A binder for this site on a hemerythrin domain-containing protein from Betaproteobacteria has to deal with mixed chemistry. Exposed aromatic and aliphatic side chains lie along the target's helices, surrounded by polar and charged groups and flanked by an acidic loop. Covering the oily surface risks stripping water from its polar neighbours without offering them new partners.

The target sequence is MPIQWRPTMSVGNEWIDGDHQQLIFLINTAEMALGPDGDRIALDEALQRLDAYTQEHFAREEQIMKAVCYPRYVEHRASHRSLVERLAALSLQIRASKAGTPSAEEVDQLVGLLRSWLIDHVLKEDLLMKQALQSLPDDFKP

The starting design, a 74-residue minibinder with two helices, is RLKKKIRRLKKLIDHIKNYIKYLEKEKKRYPNNKRRKERYEQQLKEAREMLRRYERRYRRRRRAYRRRRRRRRQ

Predicted structure:
């Protein structure tokens, strides 16, 4: 089932919320492109855009966290690095594959990683920032 | 397999169209917030470029499929 943005996912910052909406679109696109009848060009593009956009998004979050002296900055940044490394490694493996179609195991790993990214990062870690951001304008940008 | 791949690409195109409609609706909701408007415009630009490329590929594959089907019937 495709993931849908809900207002309850908002962290109260429109730059971060916009990033999350774009990332959800890319995650859904990658999942729809998977499988033996999927579109390999769309999969490769979605993965390339996820790699790049995730790094840009995390950089924006880290700038905001530093600006507000977020107490969990070090832990949150470490989580960002772990996710970027895992996504980049799996994305490279799938995109370099000679077979043209990812294996069933690669499909399961990618879907699991993308949904874990959403649940653990967006719905848990980023929502913890909401309290720290609530005194700022919703368009705050350091 | 070609027929199924074309149908999956059509579903991807419809997914992108729905996202564009969502972004257009959200942009209109906040007409006086310059920052939100600029953000949605950038997201729309990227999605529309993606849509254009996938629609071209879809049309090429559909034409090739119809040509193959005509030859098989002959």
């Amino acid at each position: 089932m495709p993931i849908q943005w809900r207002p309850t996912m908002s962290v109260g910052n429109e730059w971060i919320d916009g990033d999350h909406q774009q990332l959800i679109f890319l995650i859904n696109t990658a999942e729809m492109a998977l499988g033996p009848d999927g579109d390999r060009i769309a999969l490769d593009e979605a993965l390339q855009r996820l790699d790049a956009y995730t790094q840009e998004h995390f950089a924006r979050e880290e700038q905001i966290m530093k600006a507000v002296c977020y107490p969990r900055y070090v832990e949150h940044r470490a989580s960002h690095r772990s996710l970027v490394e895992r996504l980049a490694a799996l994305s490279l493996q799938i995109r370099a594959s000679k077979a043209g179609t990812p294996s069933a195991e690669e499909v399961d790993q990618l879907v699991g990683l993308l949904r874990s990214w959403l649940i653990d990062h967006v719905l848990k870690e980023d929502l913890l920032m909401k309290q720290a951001l609530q005194s700022l304008p919703d368009d705050f940008k350091p | 397999r070609l027929k199924k791949k074309i149908r999956r690409l059509k579903k991807l195109i419809d997914h992108i169209k729905n996202y564009i409609k969502y972004l257009e609706k959200e942009k209109k909701r906040y007409p006086n917030n310059k920052r939100r408007k600029e953000r949605y415009e950038q997201q729309l630009k990227e999605a529309r470029e993606m849509l254009r490329r996938y629609e071209r590929r879809y049309r090429r594959r559909r034409r090739a499929y119809r040509r193959r089907r005509r030859r098989r019937r002959q």

Every structure and outcome here is a prediction, with no measured affinity behind it. Substitutions are always in the binder, and each trial is compared with the parent sequence, the best design up to that point.

## Trial 1: Positions 15, 39 and 61

H15L+R39I+R61L leaves predicted binding unchanged, and the parent sequence stays. On helix 1, leucine cannot reproduce the histidine's hydrogen bond to target T29, but it still covers target F25 and M32. On helix 2, I39 keeps the contact with target W15, while L61 gives up a salt bridge to target D39. These polar contacts may be dispensable, or the substitutions may offset one another.

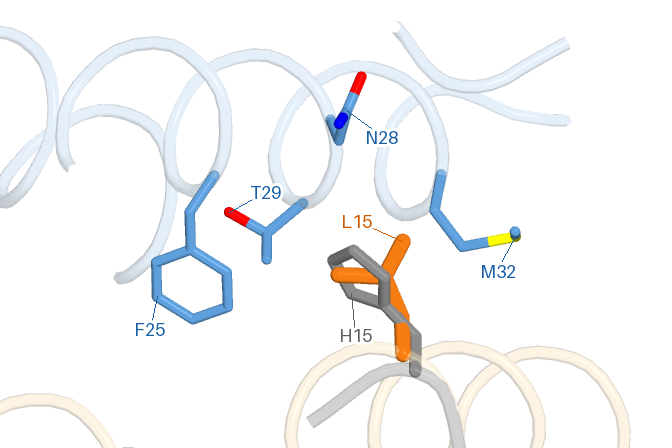
H15L beside target F25, N28, T29 and M32, with the old side chain gray, the new one orange and target residues blue. Each close-up shows one of several predicted models, with close polar atoms joined by dashes; the description keeps to bonds found in a majority of the models.

## Trial 2: Position 39

R39G ranks lower and is dropped. The arginine lies against target W15, whereas glycine makes no lasting contact. Uncovering the indole ring is a likely cost, and glycine may also loosen helix 2.

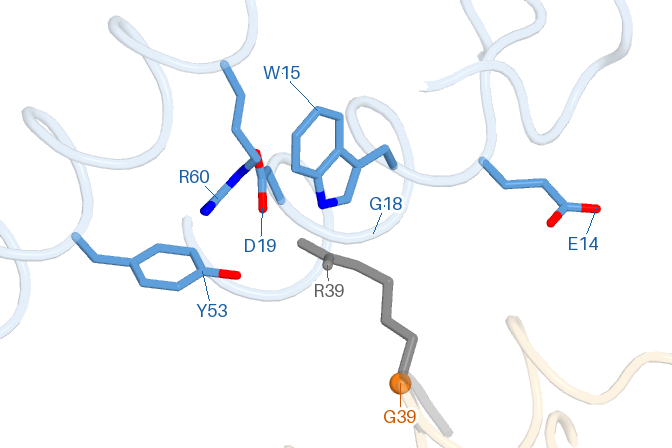
R39G with target E14, W15, G18 and D19.

## Trial 3: Position 16

I16A comes out ahead in the prediction and enters the parent sequence. The isoleucine packs against target F25, which alanine only grazes. Elsewhere, binder E49 gains a salt bridge to target R49, while binder L12 loses target A33 and binder Y54 loses its hydrogen bond to target E45. The contacts give no clear explanation, though a small, helix-favoring residue may let the binder settle more comfortably.

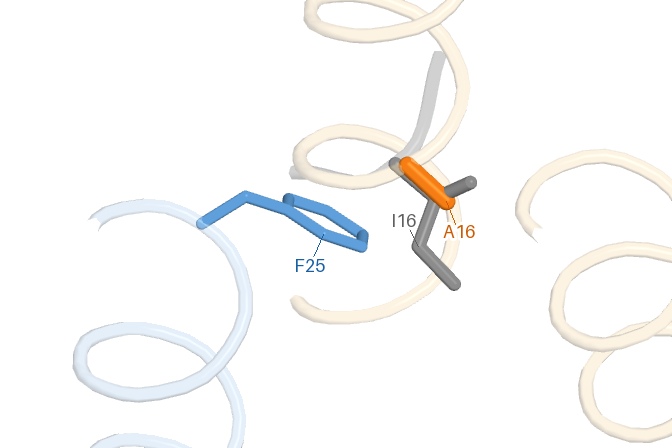
I16A next to target F25.

## Trial 4: Positions 1, 9 and 54

R1S+L9R+Y54F is predicted to be neutral and is not kept. S1 makes a backbone hydrogen bond with target D37. R9 forms a salt bridge with target D39, which the leucine hardly reaches, and bonds to the backbone of target G38. F54 retains target A42 and adds T29. The extra contacts bring no net gain.

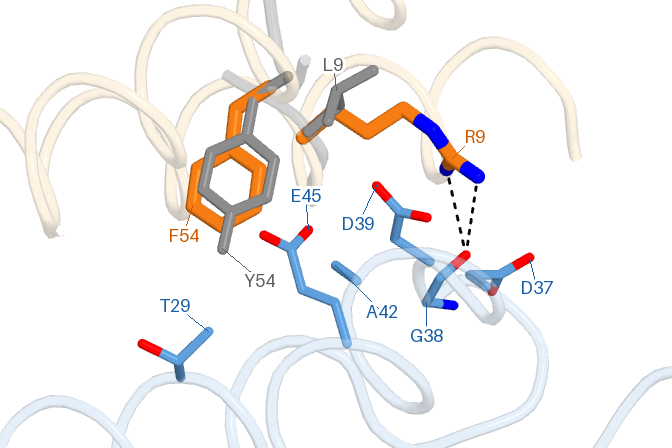
Y54F and L9R with target T29, G38, D39 and A42.

## Trial 5: Position 9

With L9R alone, predicted binding is reduced, so leucine stays. The arginine again pairs with target D39, and the contacts do not explain the loss. Perhaps an exposed salt bridge repays too little for replacing leucine; if so, the accompanying substitutions masked that cost in trial 4.

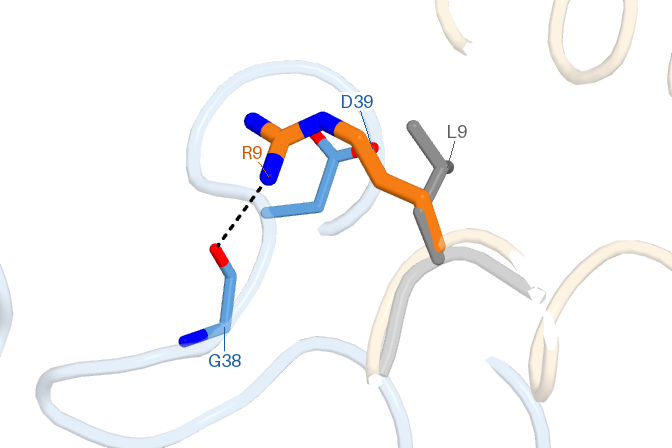
L9R near target G38 and D39.

## Trial 6: Positions 4, 39 and 42

K4R+R39F+Q42R ranks higher, and all three join I16A in the parent sequence. R4 adds a salt bridge to the lysine's packing on target D37. F39 keeps target W15 and extends over G18, where the lack of a side chain leaves room for a ring. Position 42, previously disengaged, now pairs with target E56, despite the nearby positive charge of target R60. Binder Q43 also picks up target Q22 and Y53. Each change is chemically plausible, but none can be credited individually.

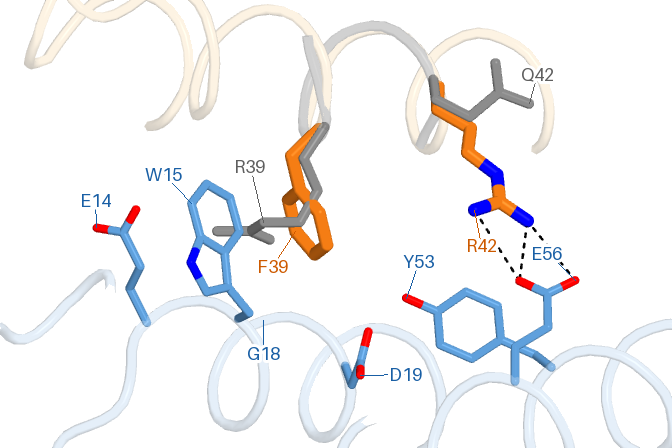
R39F and Q42R with target W15, G18, Y53 and E56.

## Trial 7: Positions 12, 22 and 42

L12N+Y22I+R42H falls far behind in the prediction and is discarded. The complex can no longer be modelled with confidence. In the parent, L12 rests on target T29 and M32, Y22 hydrogen-bonds to target Q21, and R42 pairs with target E56. Each replacement removes the chemistry behind one of those contacts, so the cause is unresolved here.

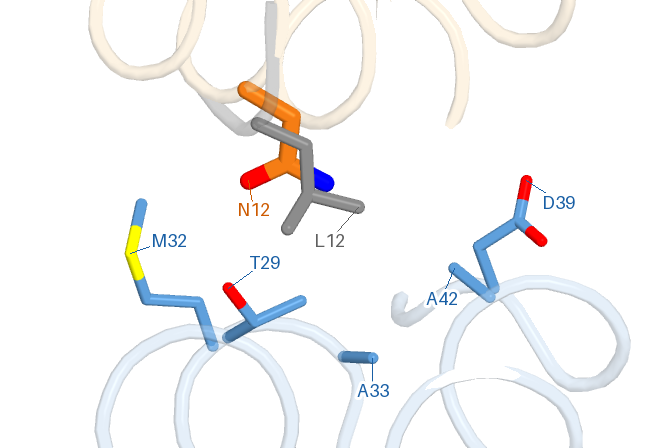
L12N, laid onto the earlier design's pose, with target T29, M32 and A33.

## Trial 8: Positions 12, 16 and 49

L12V+A16L+E49G also ranks far lower and is rejected. No reliable binding mode emerges. Valine shortens the side chain facing target T29 and M32, leucine restores bulk beside target F25, and glycine removes the carboxylate paired with target R49. Any of these could contribute.

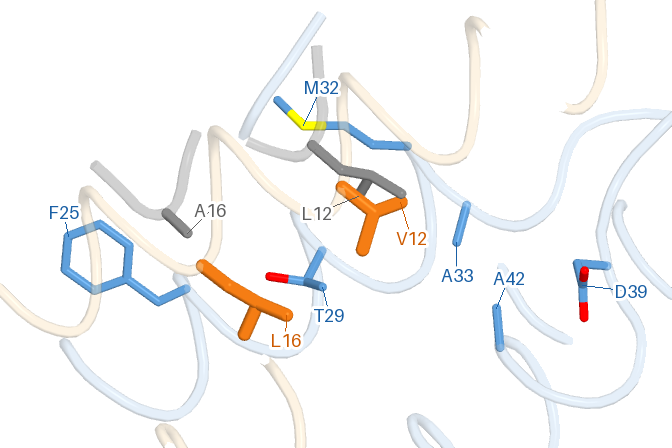
L12V and A16L with target F25, T29 and M32.

## Trial 9: Positions 5, 22 and 36

K5N+Y22F+R36E is predicted to be strongly deleterious, and the parent sequence stands. The binder's placement is again uncertain. The substitutions remove the lysine lying on target D37, the hydroxyl available to target Q21, and the arginine paired with target E14. Putting a glutamate opposite E14 is an obvious suspect, but it is not tested alone.

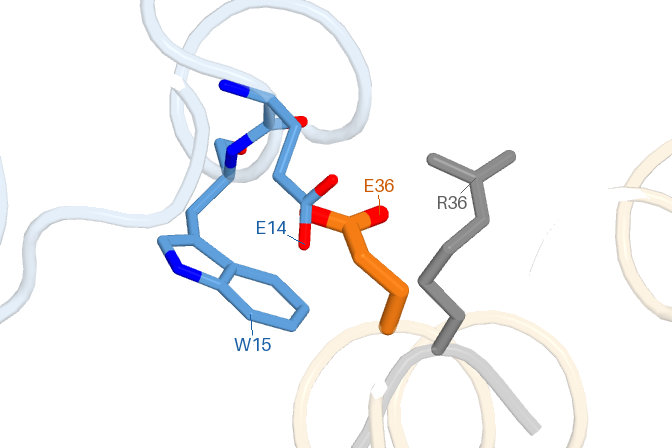
R36E, laid onto the earlier design's pose, with target E14 and W15.

## Trial 10: Position 9

L9R, now on the current parent sequence, ranks lower and is not adopted. Unlike leucine, the arginine engages target G38 and D39, but binder R61 loses its own salt bridge to D39. The arginines may compete, although that loss is not seen in trial 5 and cannot be the whole explanation.

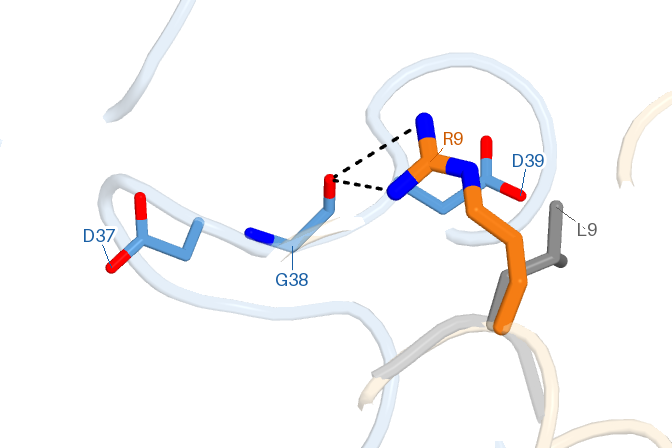
L9R beside target D37, G38 and D39.

## Trial 11: Position 57

R57I sharply reduces predicted binding, so arginine is retained. Isoleucine preserves the packing on target I41 but not the salt bridge to target D39. Farther along helix 2, binder R42 loses target E56 and binder Q43 loses its hydrogen bond to target Q22. This suggests that the charge at position 57 helps set the placement of the whole helix.

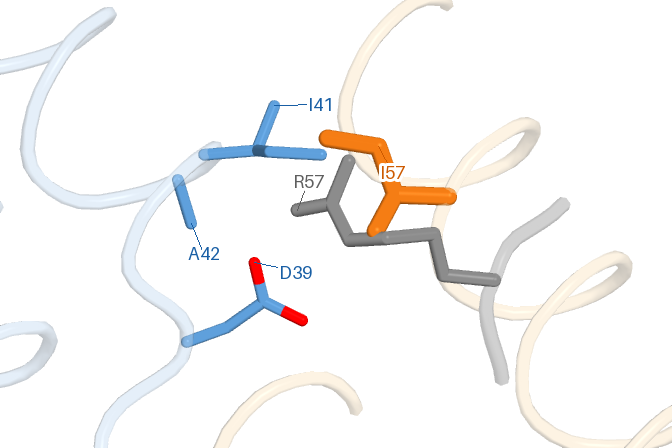
R57I with target D39, I41 and A42.

## Trial 12: Positions 5, 19 and 54

K5R+Y19R+Y54H ranks level with the parent sequence, which is kept. R5 lies on target D37 as the lysine does. R19 preserves the tyrosine's packing on target F25 and a hydrogen bond to Q22, though not the bond to its backbone. H54 largely withdraws from target A42. These positions appear to allow some latitude.

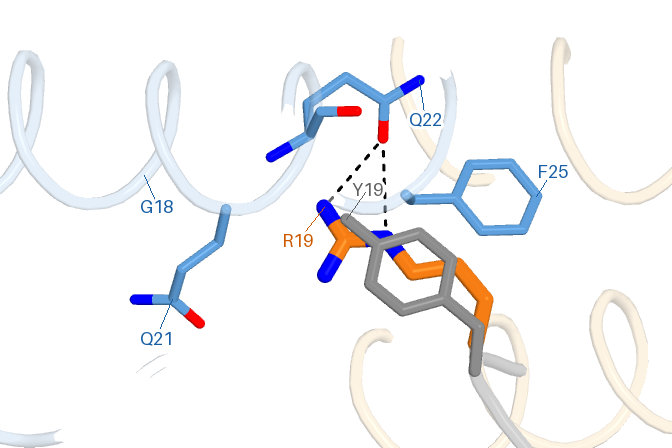
Y19R with target Q21, Q22 and F25.

## Trial 13: Position 12

L12N by itself comes out far behind in the prediction and is rejected. The leucine's contacts with target T29 and M32 give way to a complex with no dependable arrangement. A short, polar amide probably cannot cover the threonine methyl and the methionine side chain as leucine does. This substitution would suffice to explain trial 7.

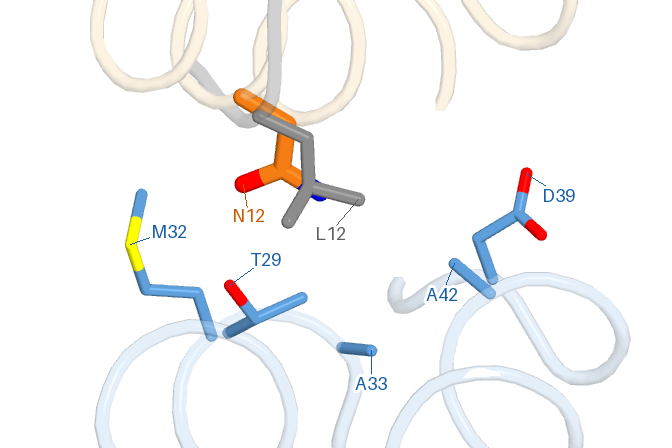
L12N, laid onto the earlier design's pose, facing target T29, M32 and A33.

## Trial 14: Position 8

Predicted binding is unchanged by R8K, and the parent keeps its arginine. Lysine loses the hydrogen bonds to the backbone of target M32 and L34 but still lies against D37. A long, positive side chain near the acidic loop seems to be enough.

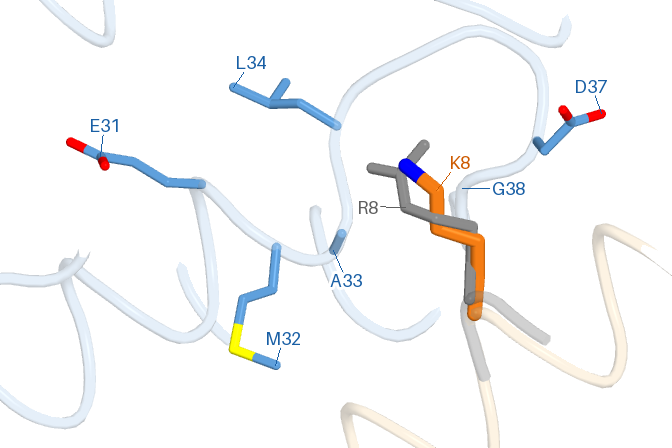
R8K with target M32, L34 and D37.

## Trial 15: Position 50

M50Q ranks far lower and is discarded. Methionine packs against target F25, L26 and R49, whereas glutamine only brushes R49. Binder H15 and Y19 also lose hydrogen bonds to the target backbone, and binder R42 loses target E56. Since the two side chains are similar in length, the likely problem is a polar amide at a hydrophobic spot that supports both helices.

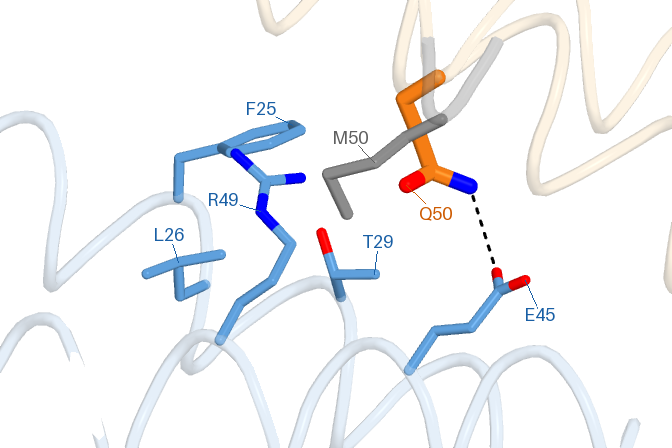
M50Q with target F25, L26 and R49.

## Trial 16: Positions 12, 39 and 46

L12F+F39V+E46K is predicted to be deleterious and is not carried forward. The binder shifts on the target, with F12 keeping target M32 but trading T29 for P2 and N28. V39 loses target W15 and G18, K46 replaces a salt bridge to target R49 with like charges, and binder R4 leaves target D37. Size and charge change together, so the blame cannot be assigned.

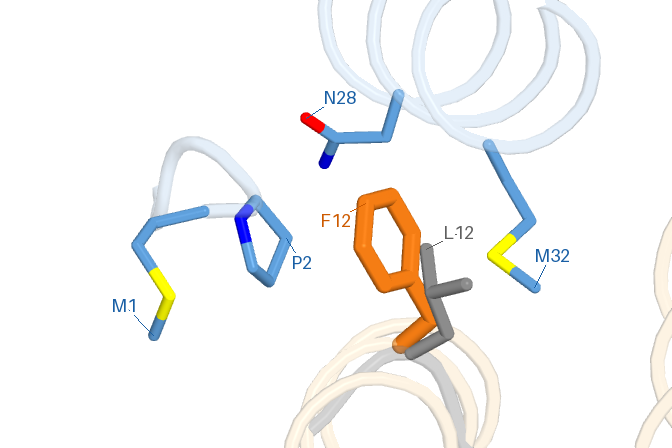
L12F, with the old binder laid onto the new pose, near target P2, N28 and M32.

## Trial 17: Position 19

Y19F is neutral in the prediction, and tyrosine remains. The hydrogen bonds to target Q22 disappear, but the ring still packs on Q22 and F25 and adds Q21. Since arginine also covers F25 in trial 12, that packing may matter more than the hydroxyl.

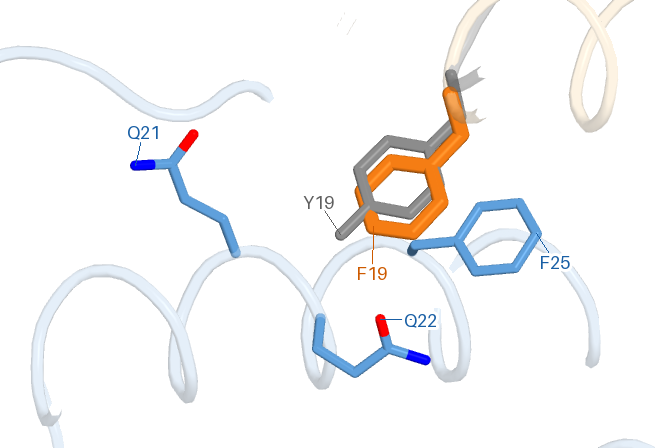
Y19F against target Q21, Q22 and F25.

## Trial 18: Positions 5, 16 and 36

With K5N+A16L+R36H, predicted binding is greatly reduced, and the parent sequence stays. N5 trades packing on target D37 for a hydrogen bond to the backbone of G38. L16 presses on target F25, and H36 abandons the salt bridge to target E14. Each position also changes in trial 8 or 9, but the combinations leave the individual costs unknown.

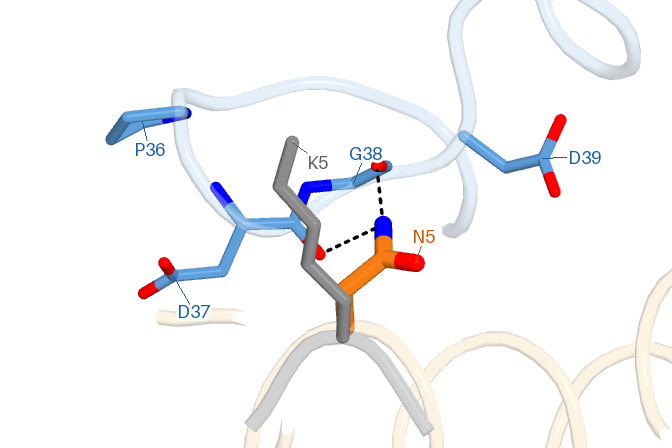
K5N near target P36, D37, G38 and D39.

## Trial 19: Positions 36, 39 and 57

R36N+F39A+R57L ranks lower and is not kept. N36 replaces the salt bridge to target E14 with a backbone hydrogen bond, and A39 touches target W15 but no longer G18. L57 packs on target D39, I41 and A42 without pairing with the aspartate. As with R57I, binder R42 loses target E56, consistent with a role for R57 in positioning the helix.

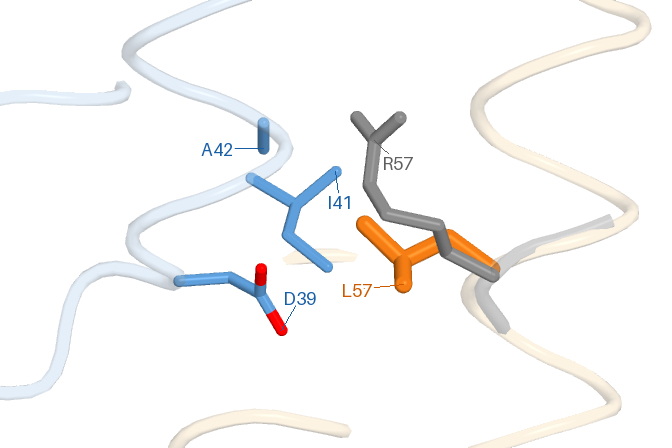
R57L, with the old binder laid onto the new pose, beside target D39, I41 and A42.

## What the target wants

The best design is the one from trial 6, carrying K4R+I16A+R39F+Q42R. It ranks higher than the start, and its interface is predicted with confidence.

Its sequence is RLKRKIRRLKKLIDHAKNYIKYLEKEKKRYPNNKRRKEFYERQLKEAREMLRRYERRYRRRRRAYRRRRRRRRQ

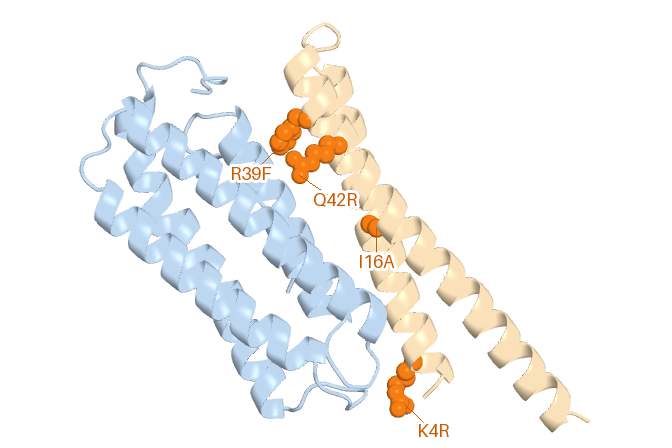
The final complex, with the target pale blue, the binder pale orange and side chains that differ from the start as orange spheres.

The predictions favor a hydrophobic centre held between charge pairs. The clearest requirements are binder L12 on target T29 and M32, binder M50 on target F25 and L26, and binder R57 reaching target D39. Alanine is preferred over isoleucine at position 16, and position 39 is best left with a substantial side chain over target W15, phenylalanine in the best design. Binder R4, R36 and R42 pair with target D37, E14 and E56, and binder E46 and E49 with target R49, although none of these pairs is tested alone.

Lysine serves at position 8 and phenylalanine at 19, despite the lost hydrogen bonds. The predictions argue against polar amides at 12 or 50, glycine at 39, an aliphatic residue at 57, and arginine at 9, even though it makes a new salt bridge.